# Mutating an antibody against an anti-sigma factor antagonist

The target is an anti-sigma factor antagonist from a Verrucomicrobiota bacterium, or possibly one domain of it. The site is a mostly helical surface that mixes hydrophobic and polar side chains. All structures and outcomes here are computed, and nothing is measured at the bench.

Target: MQIIVKKKDPAIILSIHGHFNAGDAPEFERIFNQHLDAGERRFVLNMAELTLINSAGLCSILATAKKIKERDGNLVVCALQGEALKVFEISGFTALFSLYPTEAAALKQV

Starting antibody Fv: VH: EVQLVESGGNLVQPGGSLRLSCEVSGFTISDYFLSWVRQAPGQGLEWLSIIWLGNATNYAESVKDRFTISRPDSKNTLYLQMNSLRAEDTGTYFCARLEYEGHLLMVVWGQGTTVTVSS VL: DIQMTQSPSSLSASVGDRVTITCQASQDIYIDLNWYQQKPGKAPKLLIYGASRLETGVSSKFSGSGSGTHFTLTISSLQPEDIATYYCQQSYDLTRSFGGGTKVEIK

The predicted pose of the binder on its target:
């Protein structure tokens, strides 16, 4: 898994590339915690390049979204597609997040 | 203290139905992921079902379409509705609370309730 | 469904012996493999998670290793209190399938 972080004020955008598995969860969560501790509250998770995600990856995203909300922040998801979208649908996770078709649409709502 | 207590295990005929309960204490049931696991006499553990945050559900293929997991928010109780029971459904049924530690893990277990399906 | 195959199904060893139990997955599950101990008449107890991480309060005589499709649980020095059946469990997909178990006895 690769995570590309960019800032488009006032949001932090995390783009996930490749496979999101249990071994990737600590780095994913650490990056969010660093930005949360630095005072960031608006997050976009861009899934355009996510090819595969397992249950540990799903749980990591859910735990992160809860932590952000507890700090009065917001996490939105965009560009979810392909096999990863199927996993979100089967798990019922599509109902748990604000989902947008594009990063631009997500940035308007975060 | 966190506790899970299963009940409702009984003798039932093949084709019958039974509802198991798992009463929880020491935590709010809707804040956690929960599972049912069974064990036939002298046999291994068999995972049956999970209920996720947001109440999405998944089942083992062996019980899909016959069993339903649920947790009405106001009752602090997890249920397993078992329909069309078969002899192979005989066993001890456990509920488990899952903990998230980078992985979703079955950490807290009940003591089990026994179901016997016999003609 | 992801199938988990444990071996051996049972073993006997002497007090103080090093014991190794193996678990194979029917597909690549990365490190999403957990180990449980079950003593007769009791509920299971989590020992190891994420292939190699020791659960809080569990003795360091238990250790786990592996990734992908092949995993091991090791008991460094077998004692009478370790008589139990040991189960691997995958937590990779939306299910949580267990292996068939390994019954460990003292001879």
């Amino acid at each position: 898994m690769q995570i590309i972080v960019k800032k488009k004020d006032p949001a932090i955008i995390l783009s996930i590339h490749g496979h999101f598995n249990a071994g990737d969860a600590p780095e994913f969560e650490r990056i969010f915690n660093q930005h949360l501790d630095a005072g960031e509250r608006r997050f976009v998770l861009n899934m355009a390049e996510l090819t595969l995600i397992n249950s540990a990856g799903l749980c990591s995203i859910l735990a992160t979204a809860k932590k952000i909300k507890e700090r009065d922040g917001n996490l939105v998801v965009c560009a979810l597609q392909g096999e990863a979208l199927k996993v979100f649908e089967i798990s019922g996770f599509t109902a748990l997040f604000s989902l947008y078709p594009t990063e631009a649409a997500a940035l308007k709502q975060v | 203290e966190v506790q899970l207590v299963e009940s409702g295990g009984n003798l039932v005929q093949p084709g019958g139905s039974l509802r198991l309960s798992c009463e929880v204490s020491g935590f709010t049931i809707s804040d956690y992921f929960l599972s049912w696991v069974r064990q036939a006499p002298g046999q291994g553990l068999e995972w049956l079902s999970i209920i996720w945050l947001g109440n999405a559900t998944n089942y083992a293929e062996s019980v899909k379409d016959r069993f339903t997991i649920s947790r009405p928010d106001s009752k602090n109780t997890l249920y397993l509705q078992m329909n069309s029971l078969r002899a192979e459904d005989t066993g001890t049924y456990f509920c488990a609370r899952l903990e998230y530690e980078g992985h979703l893990l079955m950490v807290v277990w009940g003591q089990g309730t026994t179901v016997t399906v016999s003609s | 469904d992801i199938q988990m195959t444990q071996s051996p199904s049972s073993l006997s060893a002497s007090v103080g012996d090093r014991v190794t139990i193996t678990c194979q997955a029917s597909q690549d599950i990365y490190i999403d493999l957990n180990w449980y101990q079950q003593k007769p008449g009791k509920a299971p107890k989590l020992l190891i998670y994420g292939a190699s991480r020791l659960e809080t309060g569990v003795s360091s005589k238990f250790s786990g290793s592996g990734s992908g499709t092949h995993f091991t649980l090791t008991i460094s020095s077998l004692q009478p209190e370790d008589i139990a059946t040991y189960y691997c469990q995958q937590s990779y997909d939306l299910t949580r399938s267990f292996g068939g178990g390994t019954k460990v006895e003292i001879k």

HC and LC mark the binder's heavy and light chains, each numbered sequentially. Every candidate is built on and compared with the working design, the best so far.

1. Would you expect HC L53I and Y100L with LC Y30S to help the binder engage? No, they should hinder it. Originally, HC Y100 hydrogen-bonds to target E29 and lies against C59, S60 and A63, while HC L53 meets target L62 and LC Y30 meets target N21. Leucine cannot keep that bond, but the candidate has no reliable pose to show which mutation matters.

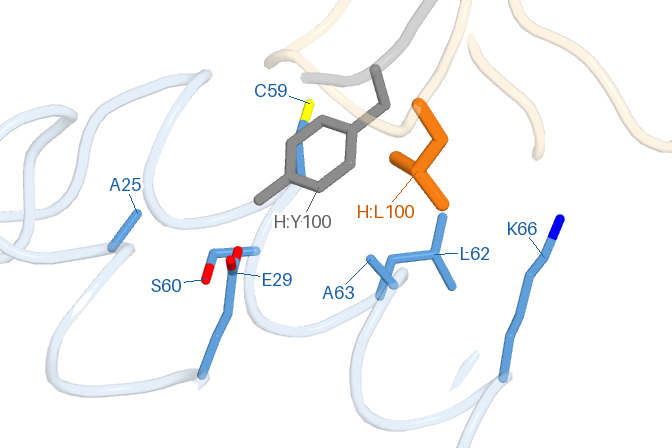
HC Y100L near target E29, C59 and A63, with the old side chain gray, the new one orange and the target's residues blue. Throughout, dashed lines are the polar contacts of just the one model drawn; the description keeps to bonds found in a majority of the models.

2. Do LC E55H, S91D and R96F disrupt association? Yes, the prediction worsens, and the binder's placement becomes uncertain. Beforehand, LC S91 and R96 only graze target S55, and LC E55 makes no lasting contact, so the contacts do not explain the loss.

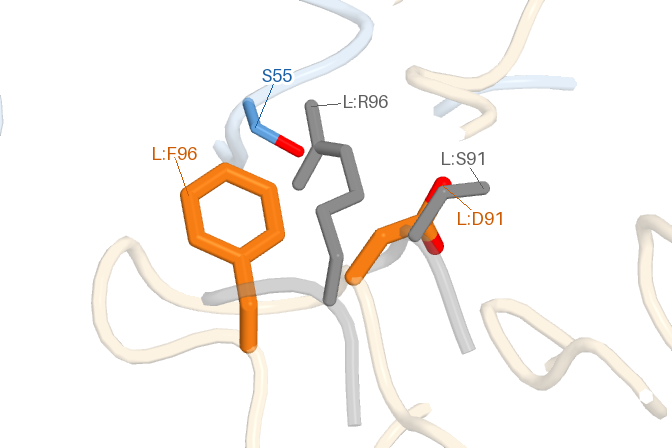
LC S91D and R96F beside target S55.

3. Up, down or flat: binding after LC Y30L, D32L and Y92Q? Down, as modelled, with no dependable pose. LC D32 normally hydrogen-bonds to target N54, while LC Y30 and Y92 rest on target N21 and N54. Removing an acid and both rings may leave this polar loop patch poorly matched.

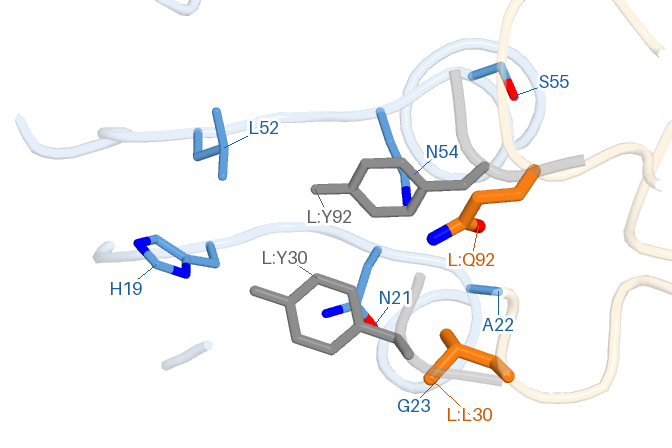
LC Y92Q and Y30L around target N21, N54 and S55.

4. Should HC Y100P with LC Y30E and I31F help engagement? No, it is expected to suffer, and the new contacts are unclear. Proline cannot supply HC Y100's bond to target E29 and may distort the CDR-H3 loop. LC Y30E also removes the ring on target N21, while LC I31 has no steady contact to lose.

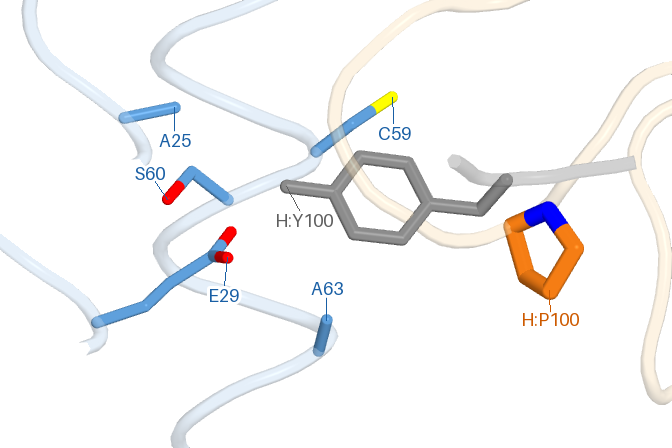
HC Y100P facing target E29, C59 and S60.

5. Do HC D31K and Y100D with LC Y92T disrupt association? Yes, computed binding weakens and no clear pose emerges. Charge repulsion is plausible, since HC position 100 puts an acid by target E29 and HC position 31 a lysine near target K66. The LC ring against target N54 also goes.

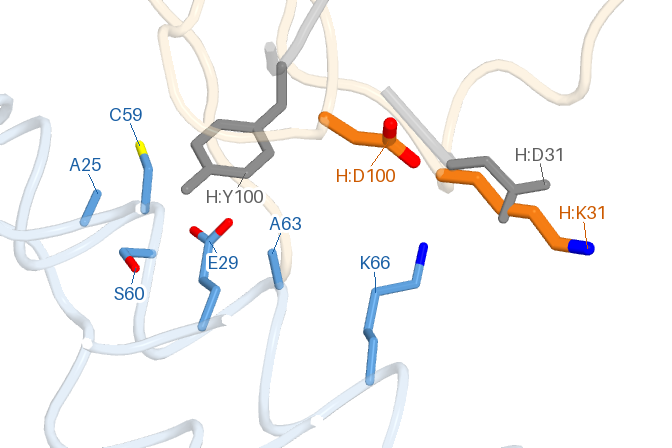
HC Y100D and D31K, laid onto the working design's pose, near target E29 and K66.

6. Is binding up, down or flat after HC N58I and H103V with LC Y92Q? Down, by prediction, with the placement unresolved. HC N58 and H103 merely brush target I90 and A22, whereas LC Y92 sits against target N54 and shares a backbone hydrogen bond with target S55. That makes the tyrosine's loss a suspect, though it is not isolated.

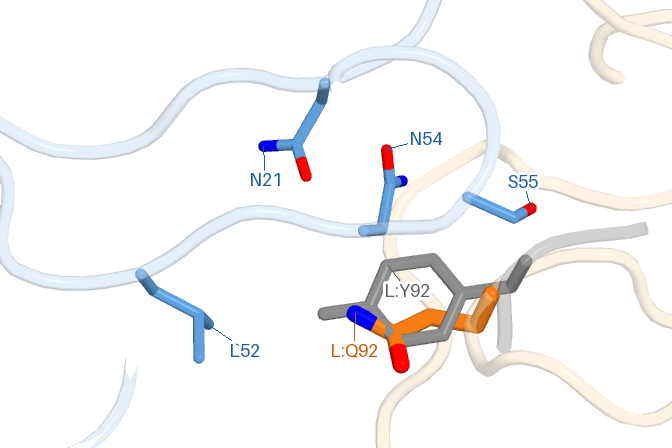
LC Y92Q beside target N54 and S55.

7. Would you expect HC L53I and H103Y with LC D32E to help? Yes, they should, and this becomes the working design. LC E32 keeps the bond to target N54 and now also touches target A22 and hydrogen-bonds to its backbone, plausibly through glutamate's longer reach. HC Y103 settles against that same alanine, and HC I53 stays on target L62. HC F33 and W52 gain contact with target C59 and S55, respectively.

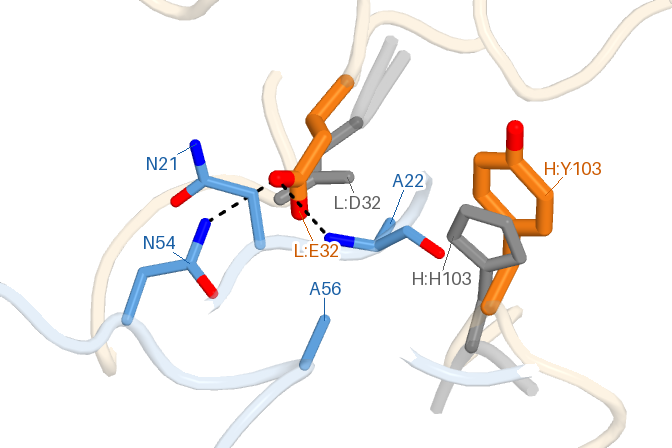
LC D32E and HC H103Y around target A22 and N54.

8. Do HC Y100H with LC E32N and Y92D disrupt association? Yes, severely, in the prediction. The original residues hydrogen-bond across the site: HC Y100 to target E29 and S60, LC E32 to target A22 and N54, and LC Y92 to target N54 and S55. Shorter replacements may unravel this network, though no trustworthy pose confirms it.

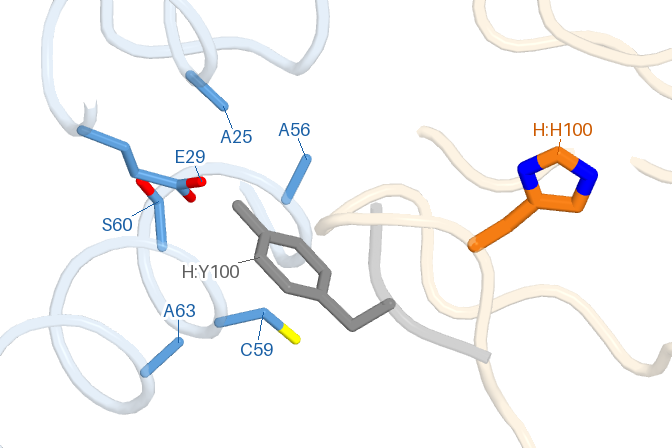
HC Y100H, overlaid on the working design's pose, by target E29, C59 and S60.

9. Up, down or flat after HC I53L and G102S with LC E32L? Predicted binding is far down, with no settled pose. Leucine cannot reproduce LC E32's bonds to target A22 and N54. Serine may also crowd HC position 102, close to target A22, A25 and A56. HC I53L simply restores an earlier partner for target L62.

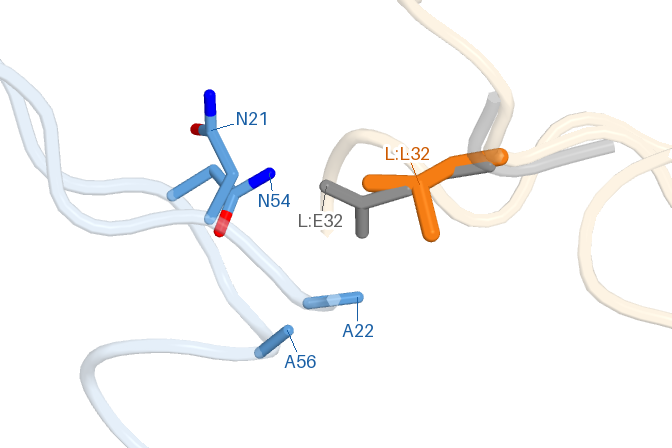
LC E32L, placed on the working design's pose, near target A22 and N54.

10. Would HC L105G with LC S91D and R96W help engagement? No, modelled engagement seems unaffected, so they are not kept. Both LC positions lose their hydrogen bonds to target S55, and HC position 105 remains without steady contact. New packing of HC A56 against target F93 and HC L104 against target S55 may compensate.

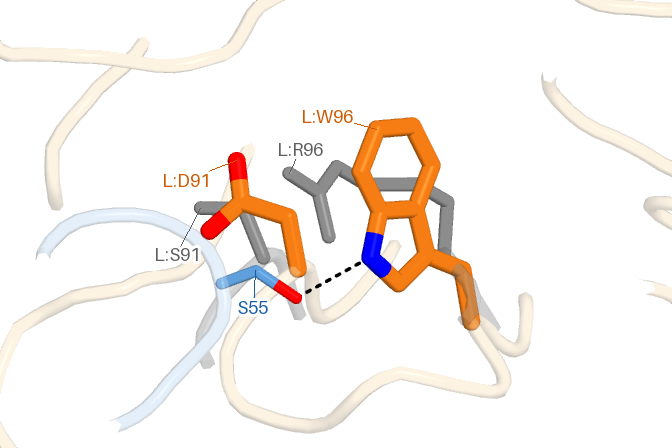
LC S91D and R96W next to target S55.

11. Do HC Y100S and G102K with LC Y30W disrupt association? Yes, the computed loss is large, and the pose is uncertain. Serine probably covers little of HC Y100's footprint on target E29, C59, S60 and A63, while lysine may not fit where glycine skims the target's alanines. LC Y30W also enlarges the ring that meets target N21.

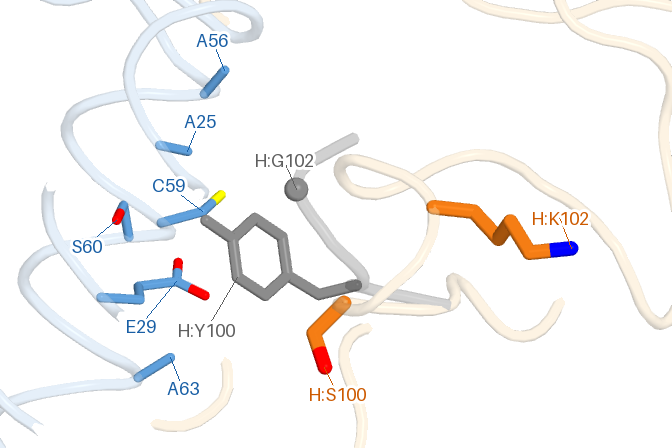
HC Y100S and G102K, laid onto the working design's pose, near target A25, E29 and A56.

12. Does binding go up, down or stay flat with HC D31E, F33L and Y100R? It is predicted to fall sharply. In the working design, HC D31 forms a salt bridge with target K66, and HC F33 covers target C59 and L62. Arginine could in principle pair with target E29, but no convincing pose appears. Losing both aromatic rings may cost too much packing.

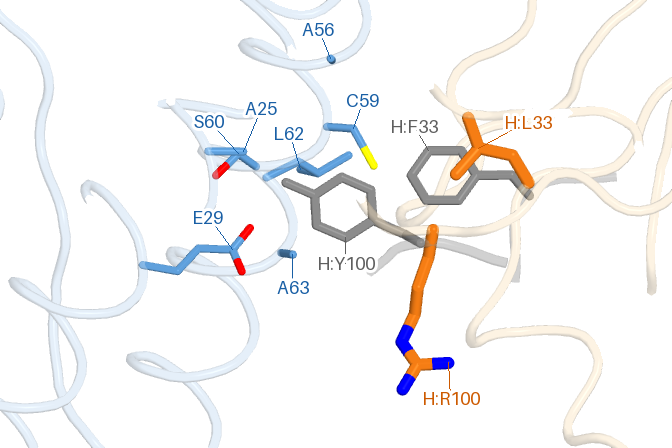
HC Y100R and F33L facing target E29, C59 and L62.

13. Would you expect HC G102I with LC Y30L and D93L to help? No, they should hinder engagement, and the binder cannot be placed reliably. Isoleucine may be too bulky near target A22, A25 and A56, and the LC ring on target N21 disappears. LC D93's bond to target S55 involves backbone, so its side chain's role is harder to read.

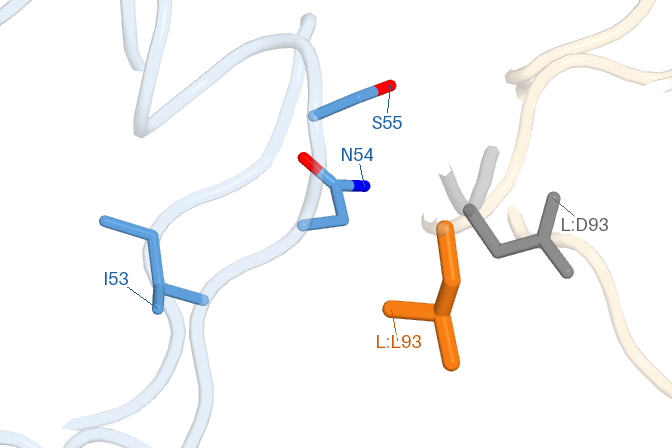
LC D93L beside target I53, N54 and S55.

14. Do HC G54A, Y100L and L104F disrupt association? No, predicted association improves greatly, and all three join the working design. HC F104 spans target L58, C59 and L62, where leucine meets only C59, suggesting that a broad ring suits this hydrophobic patch. HC L100 gives up the tyrosine's hydrogen bonds and only grazes the helix, while HC A54 lightly touches target G92 and A95. HC I53 gains a backbone bond to target S91 and contact with G92 and F93, as HC F33 and W52 leave target C59 and S55. No mutation can take sole credit.

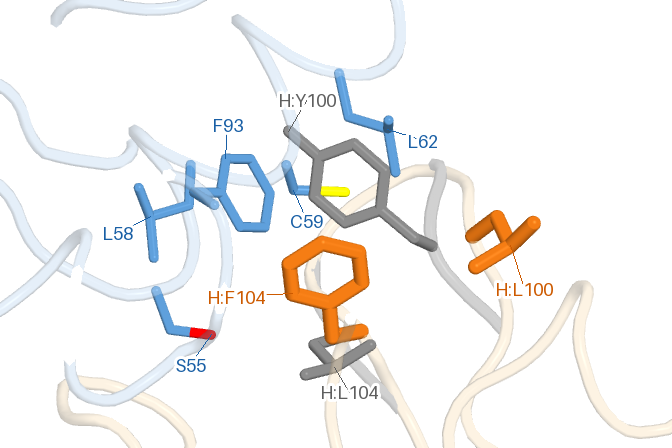
HC Y100L and L104F near target L58, C59 and L62, with the old binder laid onto the new pose.

15. Up, down or flat: binding after HC F33V with LC Y30S and D93G? Up, as computed, so these carry forward. HC V33 loses the ring's contact with target L62, LC S30 largely withdraws from target N21, A22 and G23, and LC position 93 still just brushes target S55. HC I53 also loses its recent gains. However, HC L100 now nestles against target C59, A63 and K66. Smaller residues may let the binder reseat, though the contacts only partly explain the improvement.

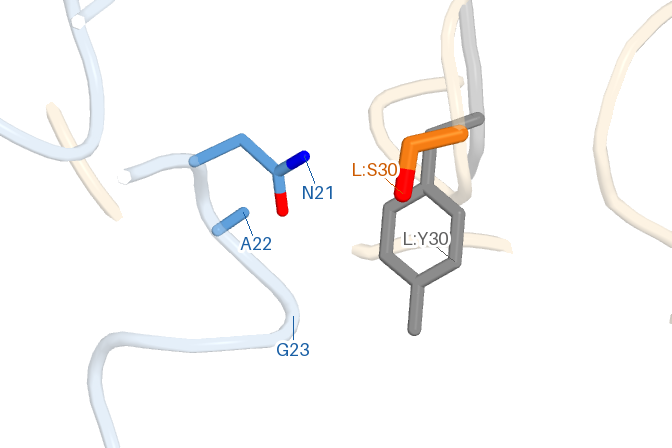
LC Y30S beside target N21, A22 and G23.

16. Should HC Y103R and F104R with LC R96L help engagement? No, they should hinder it badly, leaving no credible pose. By now HC Y103 lies across target A22, A25, A56, C59 and S60 and hydrogen-bonds to E29, while HC F104 contacts target C59 and F93. Burying arginines on these largely nonpolar surfaces is probably costly. LC R96L also removes a hydrogen-bond partner for target S55.

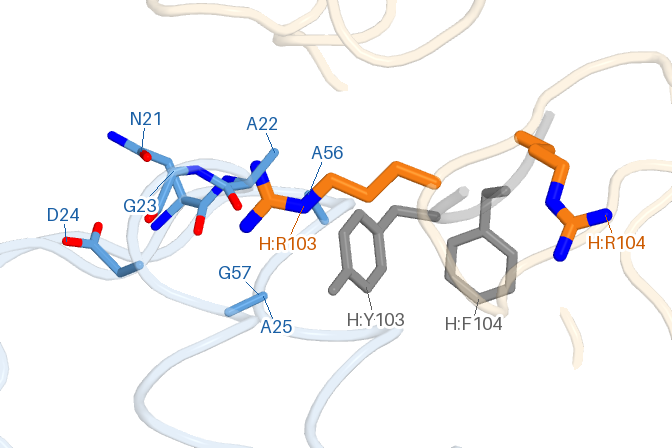
HC Y103R and F104R, overlaid on the working design's pose, with target A22, A25 and A56.

17. Do LC S30N, Y92R and L94F disrupt association? Yes, modelled binding drops steeply, and the new contacts cannot be assigned. LC L94 fits against target S55, V87 and I90, where phenylalanine may be too large, and LC Y92R removes the ring on target N54. LC S30 has only a faint contact with target N21 to lose.

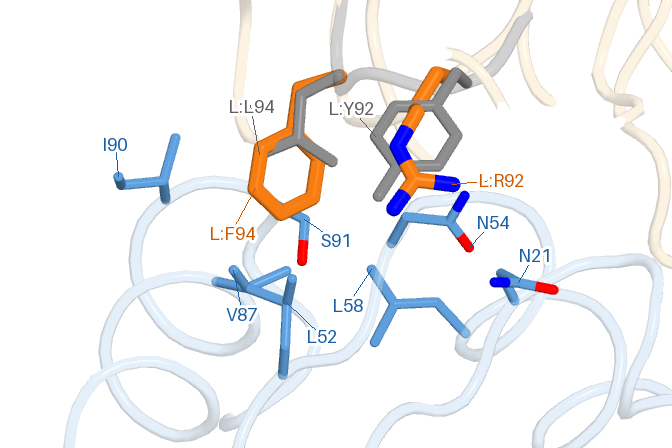
LC L94F and Y92R, placed on the working design's pose, near target N54, V87 and I90.

The best design is candidate 15, predicted to bind far better than the start and with a confidently modelled interface. It carries HC F33V, L53I, G54A, Y100L, H103Y and L104F, plus LC Y30S, D32E and D93G.

Final design: VH: EVQLVESGGNLVQPGGSLRLSCEVSGFTISDYVLSWVRQAPGQGLEWLSIIWIANATNYAESVKDRFTISRPDSKNTLYLQMNSLRAEDTGTYFCARLELEGYFLMVVWGQGTTVTVSS VL: DIQMTQSPSSLSASVGDRVTITCQASQDISIELNWYQQKPGKAPKLLIYGASRLETGVSSKFSGSGSGTHFTLTISSLQPEDIATYYCQQSYGLTRSFGGGTKVEIK

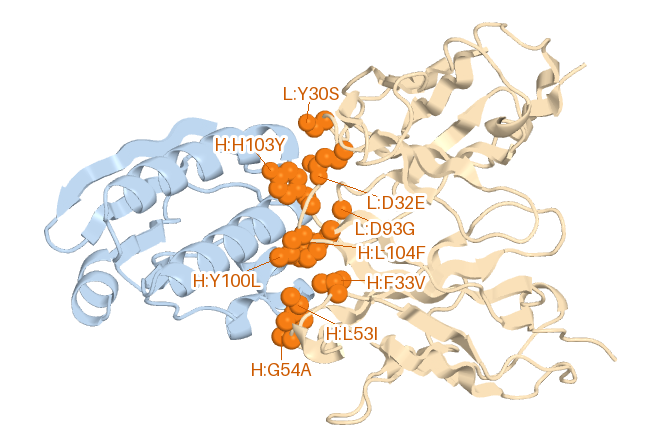
The final complex, with the target pale blue, the binder pale orange and side chains that differ from the start as orange spheres.

So what does this target want? Because mutations come in groups, individual preferences are inferences. The predictions favor a hydrophobic CDR-H3 around target C59: leucine at HC 100, phenylalanine at HC 104, and a tyrosine at HC 103 that covers the target's alanines and bonds to its E29. HC W52, I53, A54 and A56 extend the packing over target S91, G92 and L96.

On the light chain, they favor glutamate at LC 32 to reach target A22 and N54, tyrosine at LC 92 against target N54, and leucine at LC 94 by target V87 and I90. LC R96 bonds to target S55, although one candidate replaces it at no apparent cost.

The predictions argue against charges at HC 100, 103 or 104, anything larger than glycine at HC 102, and losing the LC 32 acid or LC Y92. Context matters too: HC Y100L and LC Y30S each appear in both a losing and a winning candidate, so one poor combination need not rule a mutation out.